Client: The target is a DUF5680 domain-containing protein from an Anaerolineae bacterium.

Target sequence: MDLRELERFIILAREHTCLGRSRRLPPERPGAVEIVYREGSLSYRDSYFGQNRLIGQEVVRRAGTVVWGMNYLILIHDLPLAGEELAAFLQRAQLARYRERRLLGPHLFQERNLRYEDRNQGDLAFFQGETQVFYQQEELFRMHYCGGLVR

Starting antibody Fv, with heavy and light chains each numbered sequentially: VH: EVQLVQSGAEVKKPGDSLKISCKGSGYTFTDHHIGWVRQKPGKGLEWMGIISPKRDYTRYSPSSLGQVSISVDKSISTAYLQWSSLKASDTAMYYCARIDSYFVGRKFSDHFDYWGQGTLVTVSS VL: QSVLTQPPSVSAAPGQKVTISCSGSNSIIGSSYVSWYQQLPETAPKLLIYEDDQRASGIPDRFSGSKSGTSATLGITGLQTGDEADYYCGTFDISLSAYVFGTGTKVTVL

Backbone model:
């Protein structure tokens, strides 16, 4: 599986998750929330614990064998707006990047009082990065992530 | 145990002011938003607005904006709903409810997990 | 203006199953989690279901929730006389930046 094929699938899986088309499963790990998307021999699983402080992992399998993963840690502060508005903004910001058919590289997205900033280093094989959302100058959301190929 | 205890029933005339209360206990008051929901006689539930005690942030439904005021006093764990001039159409049962709000499945869940007993407000001449 | 439409009433005999639909636009039901509330006669509402299909604490498993497309459904199996109440769906409408309750459904146990 080359990196282009992997990137296409991760984008597709994340788009489906953003659009509510992925399945939430009974978790394999007690207390986790797990979401799955499948296309042929490829599967994507997002598994995490917590609510406003989350720790989780995305994993891609090809024919049952793990080929890629990403670990993440999220902090969501107390909000000056409805949480659904933050979630919808995150989705629009992420979908804007996916329309460019890429997962990595710097990304800035802004609407009125909300600003999404993502910065990362490396490539799909080995990367790390950080996403922040600000309301005016105040941080609402922060994610640290790292991941790469598993083989 | 989480409880929301509301002030007692009110009988008022059009033009009167009114402030009703909702006292939270059994949890950290500033960790949750409080919502106000009205139910006119024989009608369904209607969301009026919310307040974040921690951020002193409020949001009103279109029908409530400019008609009522939502506030908190964090020192006594109490939320308020206030009218400067009541109308007969304000006759309703008013509930406060605690909001459980969190990020899950790439969305936010907002739901009213604990409710006060209600305050009946009757406005008649 | 956004409306969450429910049937005005449903009825069944004790022990039977009822389902209550909650329909709205994709900007409401499709984009946000749905909750369900029970209001027994002359009482405050009580949370039954949140996150589309998660039962609140203390709610028996004969209450269930599901969502498909722009419609959510509350199911009640093993209907009991104590289930006679009004039932409301609720969700956040992103387009209005507002929470919206459904029109309500009266469940009658025959």
């Amino acid at each position: 599986m080359d990196l282009r094929e992997l990137e296409r699938f991760i984008i597709l899986a994340r788009e489906h998750t953003c659009l509510g088309r992925s399945r939430r499963l009974p978790p394999e790990r007690p207390g986790a929330v797990e979401i799955v998307y499948r296309e042929g021999s490829l599967s994507y699983r997002d598994s995490y614990f917590g609510q406003n402080r989350l720790i989780g992992q995305e994993v891609v399998r090809r024919a049952g064998t793990v080929v890629w993963g990403m670990n993440y840690l999220i902090l969501i502060h107390d909000l000056p707006l409805a949480g659904e508005e933050l979630a919808a903004f995150l989705q629009r910001a992420q979908l804007a990047r996916y329309r460019e058919r890429r997962l990595l590289g710097p990304h800035l997205f802004q609407e009125r009082n909300l600003r999404y900033e993502d910065r990362n280093q490396g490539d799909l094989a080995f990367f790390q990065g950080e996403t922040q959302v600000f309301y005016q100058q105040e941080e609402l959301f922060r994610m640290h992530y790292c991941g790469g190929l598993v083989r | 145990e989480v409880q929301l205890v509301q002030s007692g029933a009110e009988v008022k005339k059009p033009g009167d002011s009114l402030k009703i209360s909702c006292k939270g206990s059994g949890y950290t008051f500033t960790d949750h938003h409080i919502g106000w929901v009205r139910q006119k006689p024989g009608k369904g539930l209607e969301w009026m607005g919310i307040i974040s005690p921690k951020r002193d942030y409020t949001r009103y439904s279109p029908s409530s904006l400019g008609q009522v005021s939502i506030s908190v006093d964090k020192s006594i764990s109490t939320a308020y709903l206030q009218w400067s001039s009541l109308k007969a159409s304000d006759t309703a049962m008013y509930y406060c409810a605690r909001i459980d709000s969190y990020f899950v499945g790439r969305k936010f869940s907002d739901h009213f997990d604990y409710w006060g007993q209600g305050t009946l407000v009757t406005v008649s001449s | 203006q956004s409306v969450l439409t429910q049937p005005p009433s449903v009825s069944a005999a004790p022990g039977q199953k009822v389902t209550i639909s909650c329909s709205g636009s994709n900007s409401i039901i499709g984009s946000s989690y749905v909750s369900w509330y029970q209001q027994l006669p002359e009482t405050a509402p009580k949370l039954l279901i949140y996150e589309d299909d998660q039962r609140a604490s203390g709610i028996p498993d004969r209450f269930s929730g599901s969502k498909s497309g722009t419609s959510a459904t509350l199911g009640i199996t093993g209907l009991q006389t104590g289930d006679e109440a009004d039932y409301y769906c609720g969700t956040f409408d992103i387009s209005l930046s507002a929470y919206v309750f459904g029109t309500g459904t009266k469940v009658t146990v025959l």

Consultant: All structures and binding effects here come from computational prediction, not laboratory measurement.

Client: What does light Phe92Leu do?

Consultant: It is predicted to be strongly deleterious. Phe92 rests against target Ala82, Glu84 and Glu85, and with leucine no reliable binding pose emerges. The broad, flat ring may offer support that a smaller, branched side chain cannot.

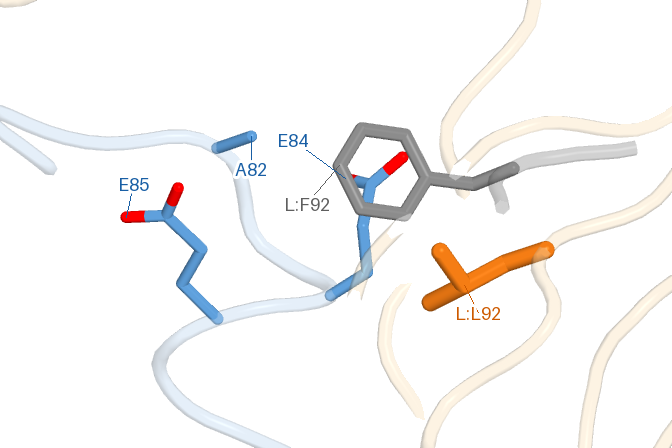
Light Phe92Leu near target Ala82, Glu84 and Glu85, with the old side chain gray, the new one orange and target residues blue. Only one of the repeated predictions is pictured each time, with dashes for its possible hydrogen bonds; some don't hold up in repeat predictions, and the text doesn't count them.

Client: And heavy Phe108Trp?

Consultant: This mutation is predicted to be beneficial. Tryptophan keeps phenylalanine's contacts with target Ile76, Leu79, Gly83 and Glu84, though not Leu86, while heavy Phe103 now reaches target Ala87. The larger ring plausibly covers this partly hydrophobic patch better. This mutant becomes the best design so far.

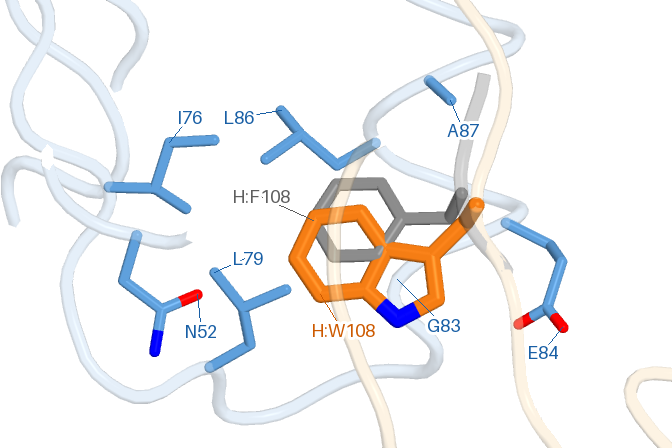
Heavy Phe108Trp with target Ile76, Leu79, Gly83, Glu84, Leu86 and Ala87.

Client: What about adding heavy Gly105Phe, Trp108Ser and Asp110His with light Ser97Lys?

Consultant: The set is predicted to be highly deleterious, with no trustworthy pose. It removes the tryptophan ring and alters heavy Gly105, whose backbone hydrogen-bonds to target Tyr48, heavy Asp110 beside target Glu84, and light Ser97, which hydrogen-bonds to target Glu85. No single mutation can be blamed.

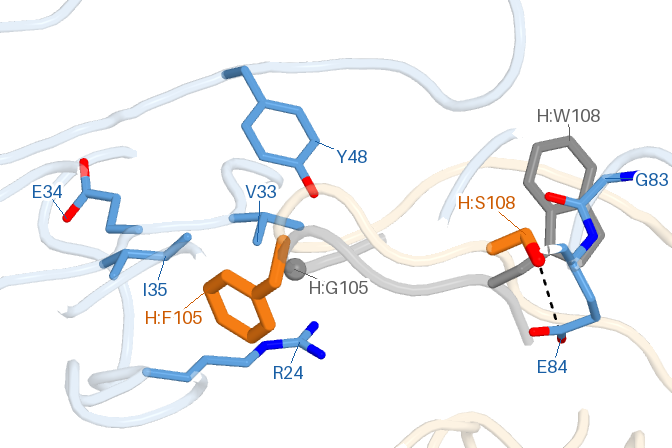
Heavy Trp108Ser and Gly105Phe with target Arg24, Val33, Ile35, Tyr48, Gly83 and Glu84.

Client: How does heavy Tyr102Lys fare?

Consultant: It is predicted to be severely deleterious. Tyrosine lies against target Gln51, and the lysine mutant has no dependable pose. A flexible, charged chain may replace that flat surface poorly, though one contact hardly explains so large an effect.

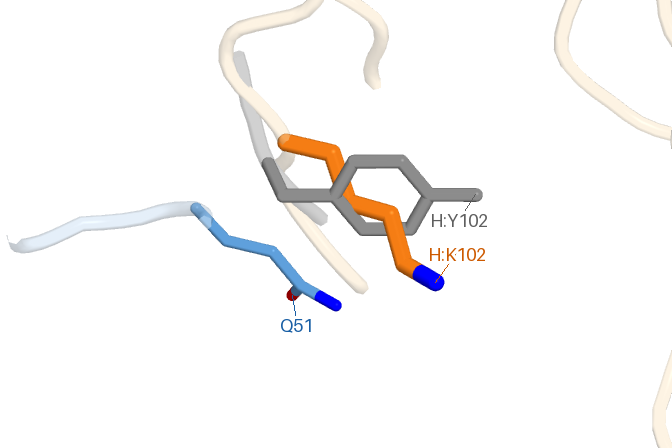
Heavy Tyr102Lys beside target Gln51.

Client: And heavy Tyr57Phe?

Consultant: This is also predicted to be strongly deleterious. Both rings touch target Pro80 and Leu81, so the contacts do not explain it. Only the hydroxyl is removed, which suggests that a polar group is useful here.

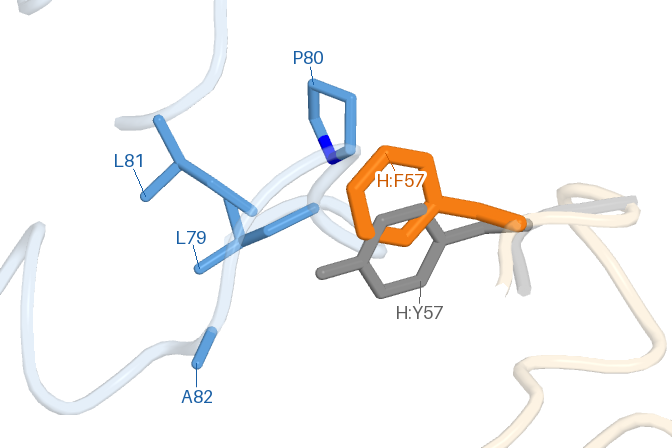
Heavy Tyr57Phe with target Leu79, Pro80, Leu81 and Ala82.

Client: What happens with heavy Arg55Tyr, Arg106Val and Lys107Asn plus light Ser97Gly?

Consultant: Together they are predicted to be highly deleterious, and no credible pose remains. Heavy Arg55 forms a salt bridge with target Glu138, while heavy Arg106 pairs with target Asp46 and hydrogen-bonds to Tyr44. Neither replacement can pair those charges. Heavy Lys107 only grazes target Ala87, and light Gly97 lacks the hydroxyl for target Glu85. Lost charge pairing is a plausible cause, but it is not isolated.

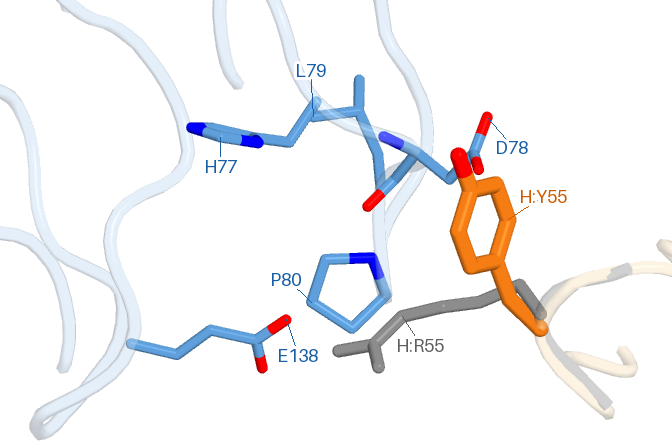
Heavy Arg55Tyr, laid onto the earlier design's pose, near target Asp78, Leu79, Pro80 and Glu138.

Client: How about heavy Tyr57His, Tyr102Ser and Trp108Tyr with light Phe92Gly?

Consultant: That mutant is predicted to be severely deleterious, again without a reliable pose. Four aromatic side chains shrink or vanish, facing target Pro80, Gln51, Ile76 and Ala82 respectively. Lost packing is likely, but their shares cannot be separated.

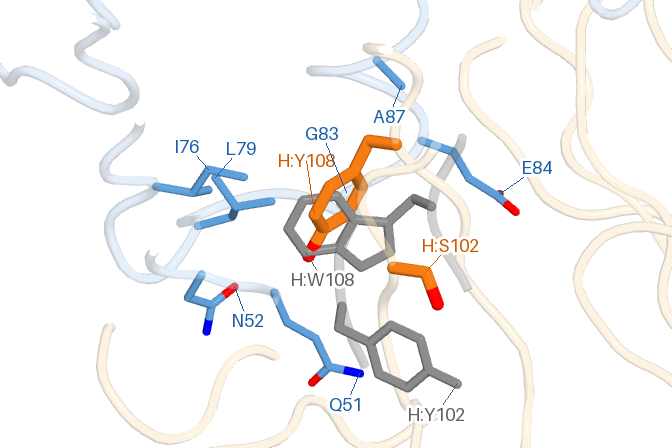
Heavy Trp108Tyr and Tyr102Ser with target Gln51, Ile76, Leu79, Gly83 and Glu84.

Client: And heavy Lys54Arg and Trp108Tyr with light Phe92Ser and Ile94Leu?

Consultant: The combination is predicted to be strongly deleterious. The pose shifts, with heavy Arg54 gaining a salt bridge to target Asp78, light Ser92 a hydrogen bond to target Glu84, and light Leu94 a contact with target Ala87. However, heavy Tyr108 misses target Ile76 and Leu79, light Ser92 misses target Ala82, and the heavy chain loses hydrogen bonds to target Tyr44 and Tyr48. The new contacts apparently cannot compensate.

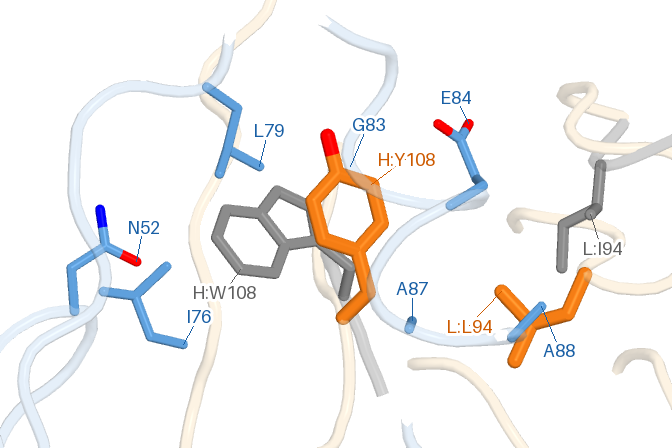
Heavy Trp108Tyr and light Ile94Leu with target Ile76, Leu79, Glu84 and Ala87.

Client: What does heavy Arg55Lys do?

Consultant: It is predicted to be beneficial. Lysine keeps the salt bridge to target Glu138 and contact with Asp78, but leaves Leu79 and Pro80. Heavy Tyr57 now touches target Asp78 and Leu79, and heavy Ser52 hydrogen-bonds to that aspartate. A slimmer positive side chain may let its neighbours settle closer. It joins heavy Trp108 in the best design so far.

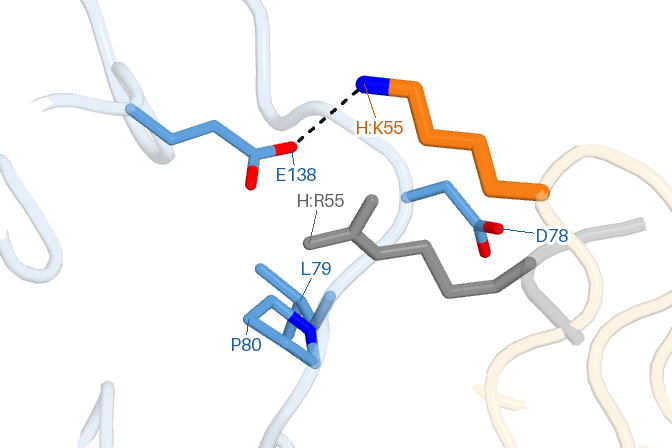
Heavy Arg55Lys with target Asp78, Leu79, Pro80 and Glu138.

Client: What about heavy His33Arg, Tyr57Arg and Gly105Leu with light Ile94Leu?

Consultant: As a group, they are predicted to be beneficial. Heavy His33 hardly reaches target Asp78, whereas arginine forms a salt bridge with it. Heavy Tyr57 hydrogen-bonds to target Glu138 in the preceding design; arginine pairs with both Glu138 and Asp78 while still lying against Leu79 and Pro80. Heavy Lys55 loses its own bridge to Glu138.

Heavy Leu105 keeps the backbone hydrogen bond to target Tyr48 and adds packing against Ser22, Arg23, Arg24, Val33 and Ile35, although heavy Val104 leaves Val33. Light Leu94 touches target Glu85 as well as Glu84. Charge matching and added packing could both help, but no mutation earns individual credit. All four carry forward.

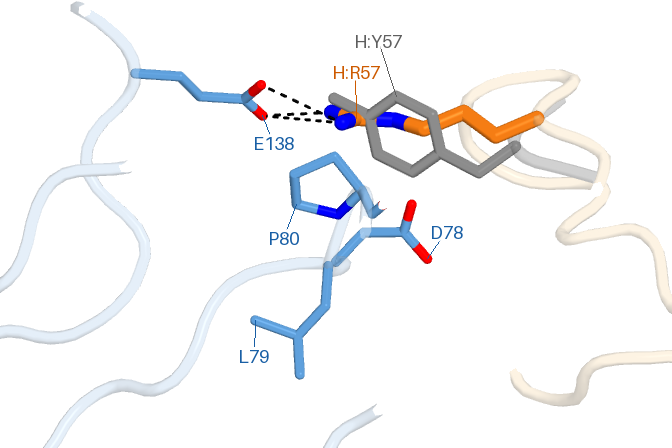
Heavy Tyr57Arg with target Asp78, Leu79, Pro80 and Glu138.

Client: And heavy Phe103Ile?

Consultant: It is predicted to be highly deleterious. Phenylalanine spans target Ile76 and Ala87, while isoleucine touches only Ile76. Heavy Arg57 also loses its bridge to target Asp78, though heavy Lys55 and Arg106 gain bridges to target Glu138 and Glu58. The ring's reach may help seat the interface.

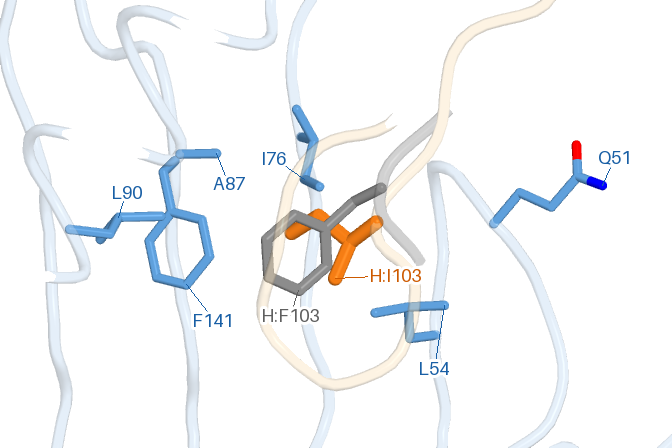
Heavy Phe103Ile with target Leu54, Ile76, Ala87 and Leu90.

Client: What does light Phe92Leu do in this newer background?

Consultant: Here too it is predicted to be strongly deleterious. The ring sits against target Ala82 and Glu84, and leucine yields no convincing pose. The intervening mutations do not appear to make the ring dispensable.

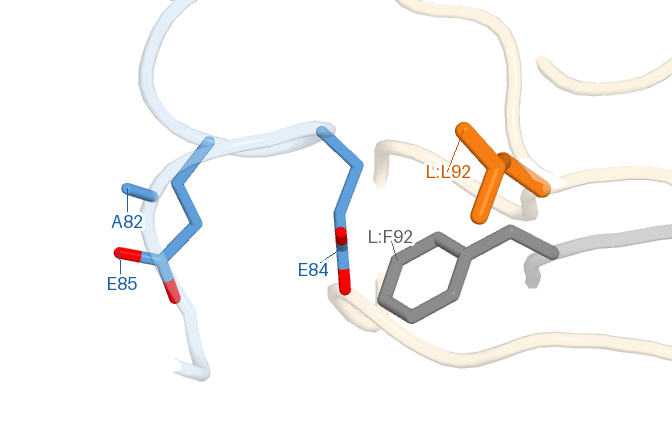
Light Phe92Leu near target Ala82, Glu84 and Glu85.

Client: How does heavy Asp110Asn fare?

Consultant: It is predicted to be deleterious. Aspartate presses against the like-charged target Glu84, and asparagine replaces this with a hydrogen bond. Heavy Phe103 also gains a backbone hydrogen bond to target Asn52, and heavy Arg106 a bridge to target Glu58. These changes look favorable, so the contacts leave the result unexplained.

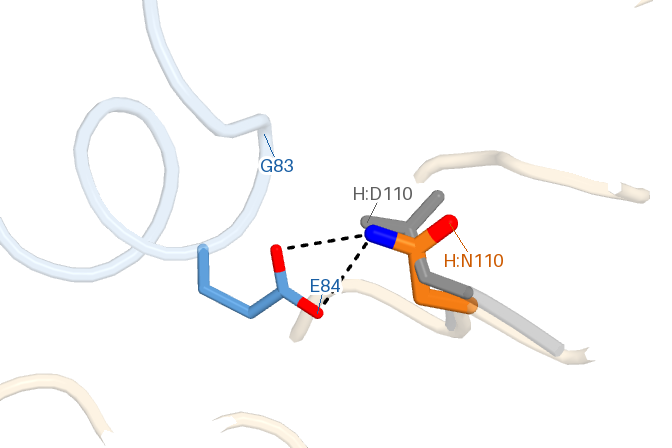
Heavy Asp110Asn beside target Gly83 and Glu84.

Client: And light Phe92Glu?

Consultant: This mutation is predicted to be severely deleterious. Glutamate still touches target Ala82 and Glu84, but puts a negative charge beside an acid. Heavy Arg57, Arg59 and Arg106 lose contact with target Leu79, Leu81 and Ile35 respectively. Repulsion may contribute, but neutral leucine also fares badly, so the missing ring is the likelier common cause.

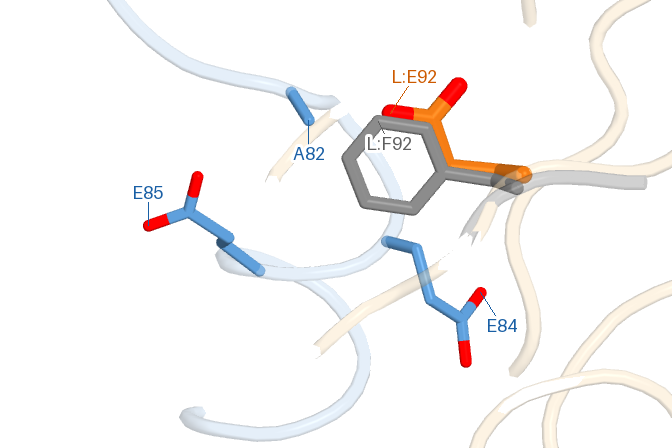
Light Phe92Glu with target Ala82, Glu84 and Glu85.

Client: Which design is best overall?

Consultant: The one carrying heavy His33Arg, Arg55Lys, Tyr57Arg, Gly105Leu and Phe108Trp with light Ile94Leu. It is predicted to be far better than the start, with a confidently modelled interface.

Its sequence is: VH: EVQLVQSGAEVKKPGDSLKISCKGSGYTFTDHRIGWVRQKPGKGLEWMGIISPKKDRTRYSPSSLGQVSISVDKSISTAYLQWSSLKASDTAMYYCARIDSYFVLRKWSDHFDYWGQGTLVTVSS VL: QSVLTQPPSVSAAPGQKVTISCSGSNSIIGSSYVSWYQQLPETAPKLLIYEDDQRASGIPDRFSGSKSGTSATLGITGLQTGDEADYYCGTFDLSLSAYVFGTGTKVTVL

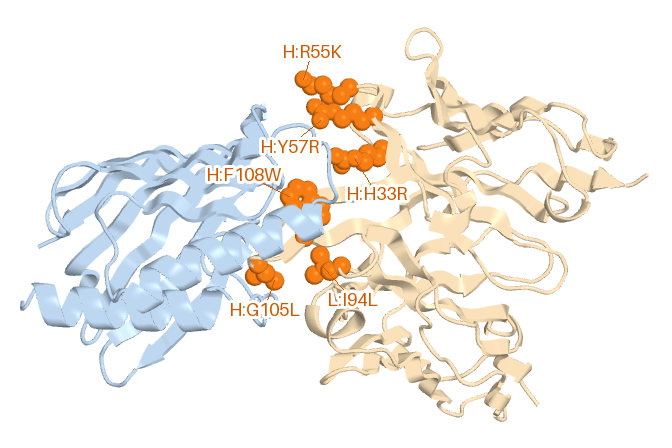
The whole final complex, with the target pale blue, the binder pale orange and side chains differing from the start as orange spheres.

Client: What does this target want from a binder?

Consultant: The predictions favor large aromatic side chains along the target's stretch from Ile76 to Ala87: tryptophan at heavy 108 and phenylalanine at heavy 103 and light 92. They also favor keeping heavy Tyr102 against target Gln51.

Around target Asp78 and Glu138, they favor positive charge, with lysine at heavy 55 and arginines at heavy 33 and 57. Those arginines are supported only as a group with heavy Leu105, which packs near target Val33 and Ile35, and light Leu94. Heavy Arg106 keeps its modelled links to target Asp46 and Tyr44, though it is never changed alone.

The predictions argue against replacing those aromatic rings with smaller or charged side chains, against phenylalanine at heavy 57, and against asparagine at heavy 110, even though it removes an apparent charge clash.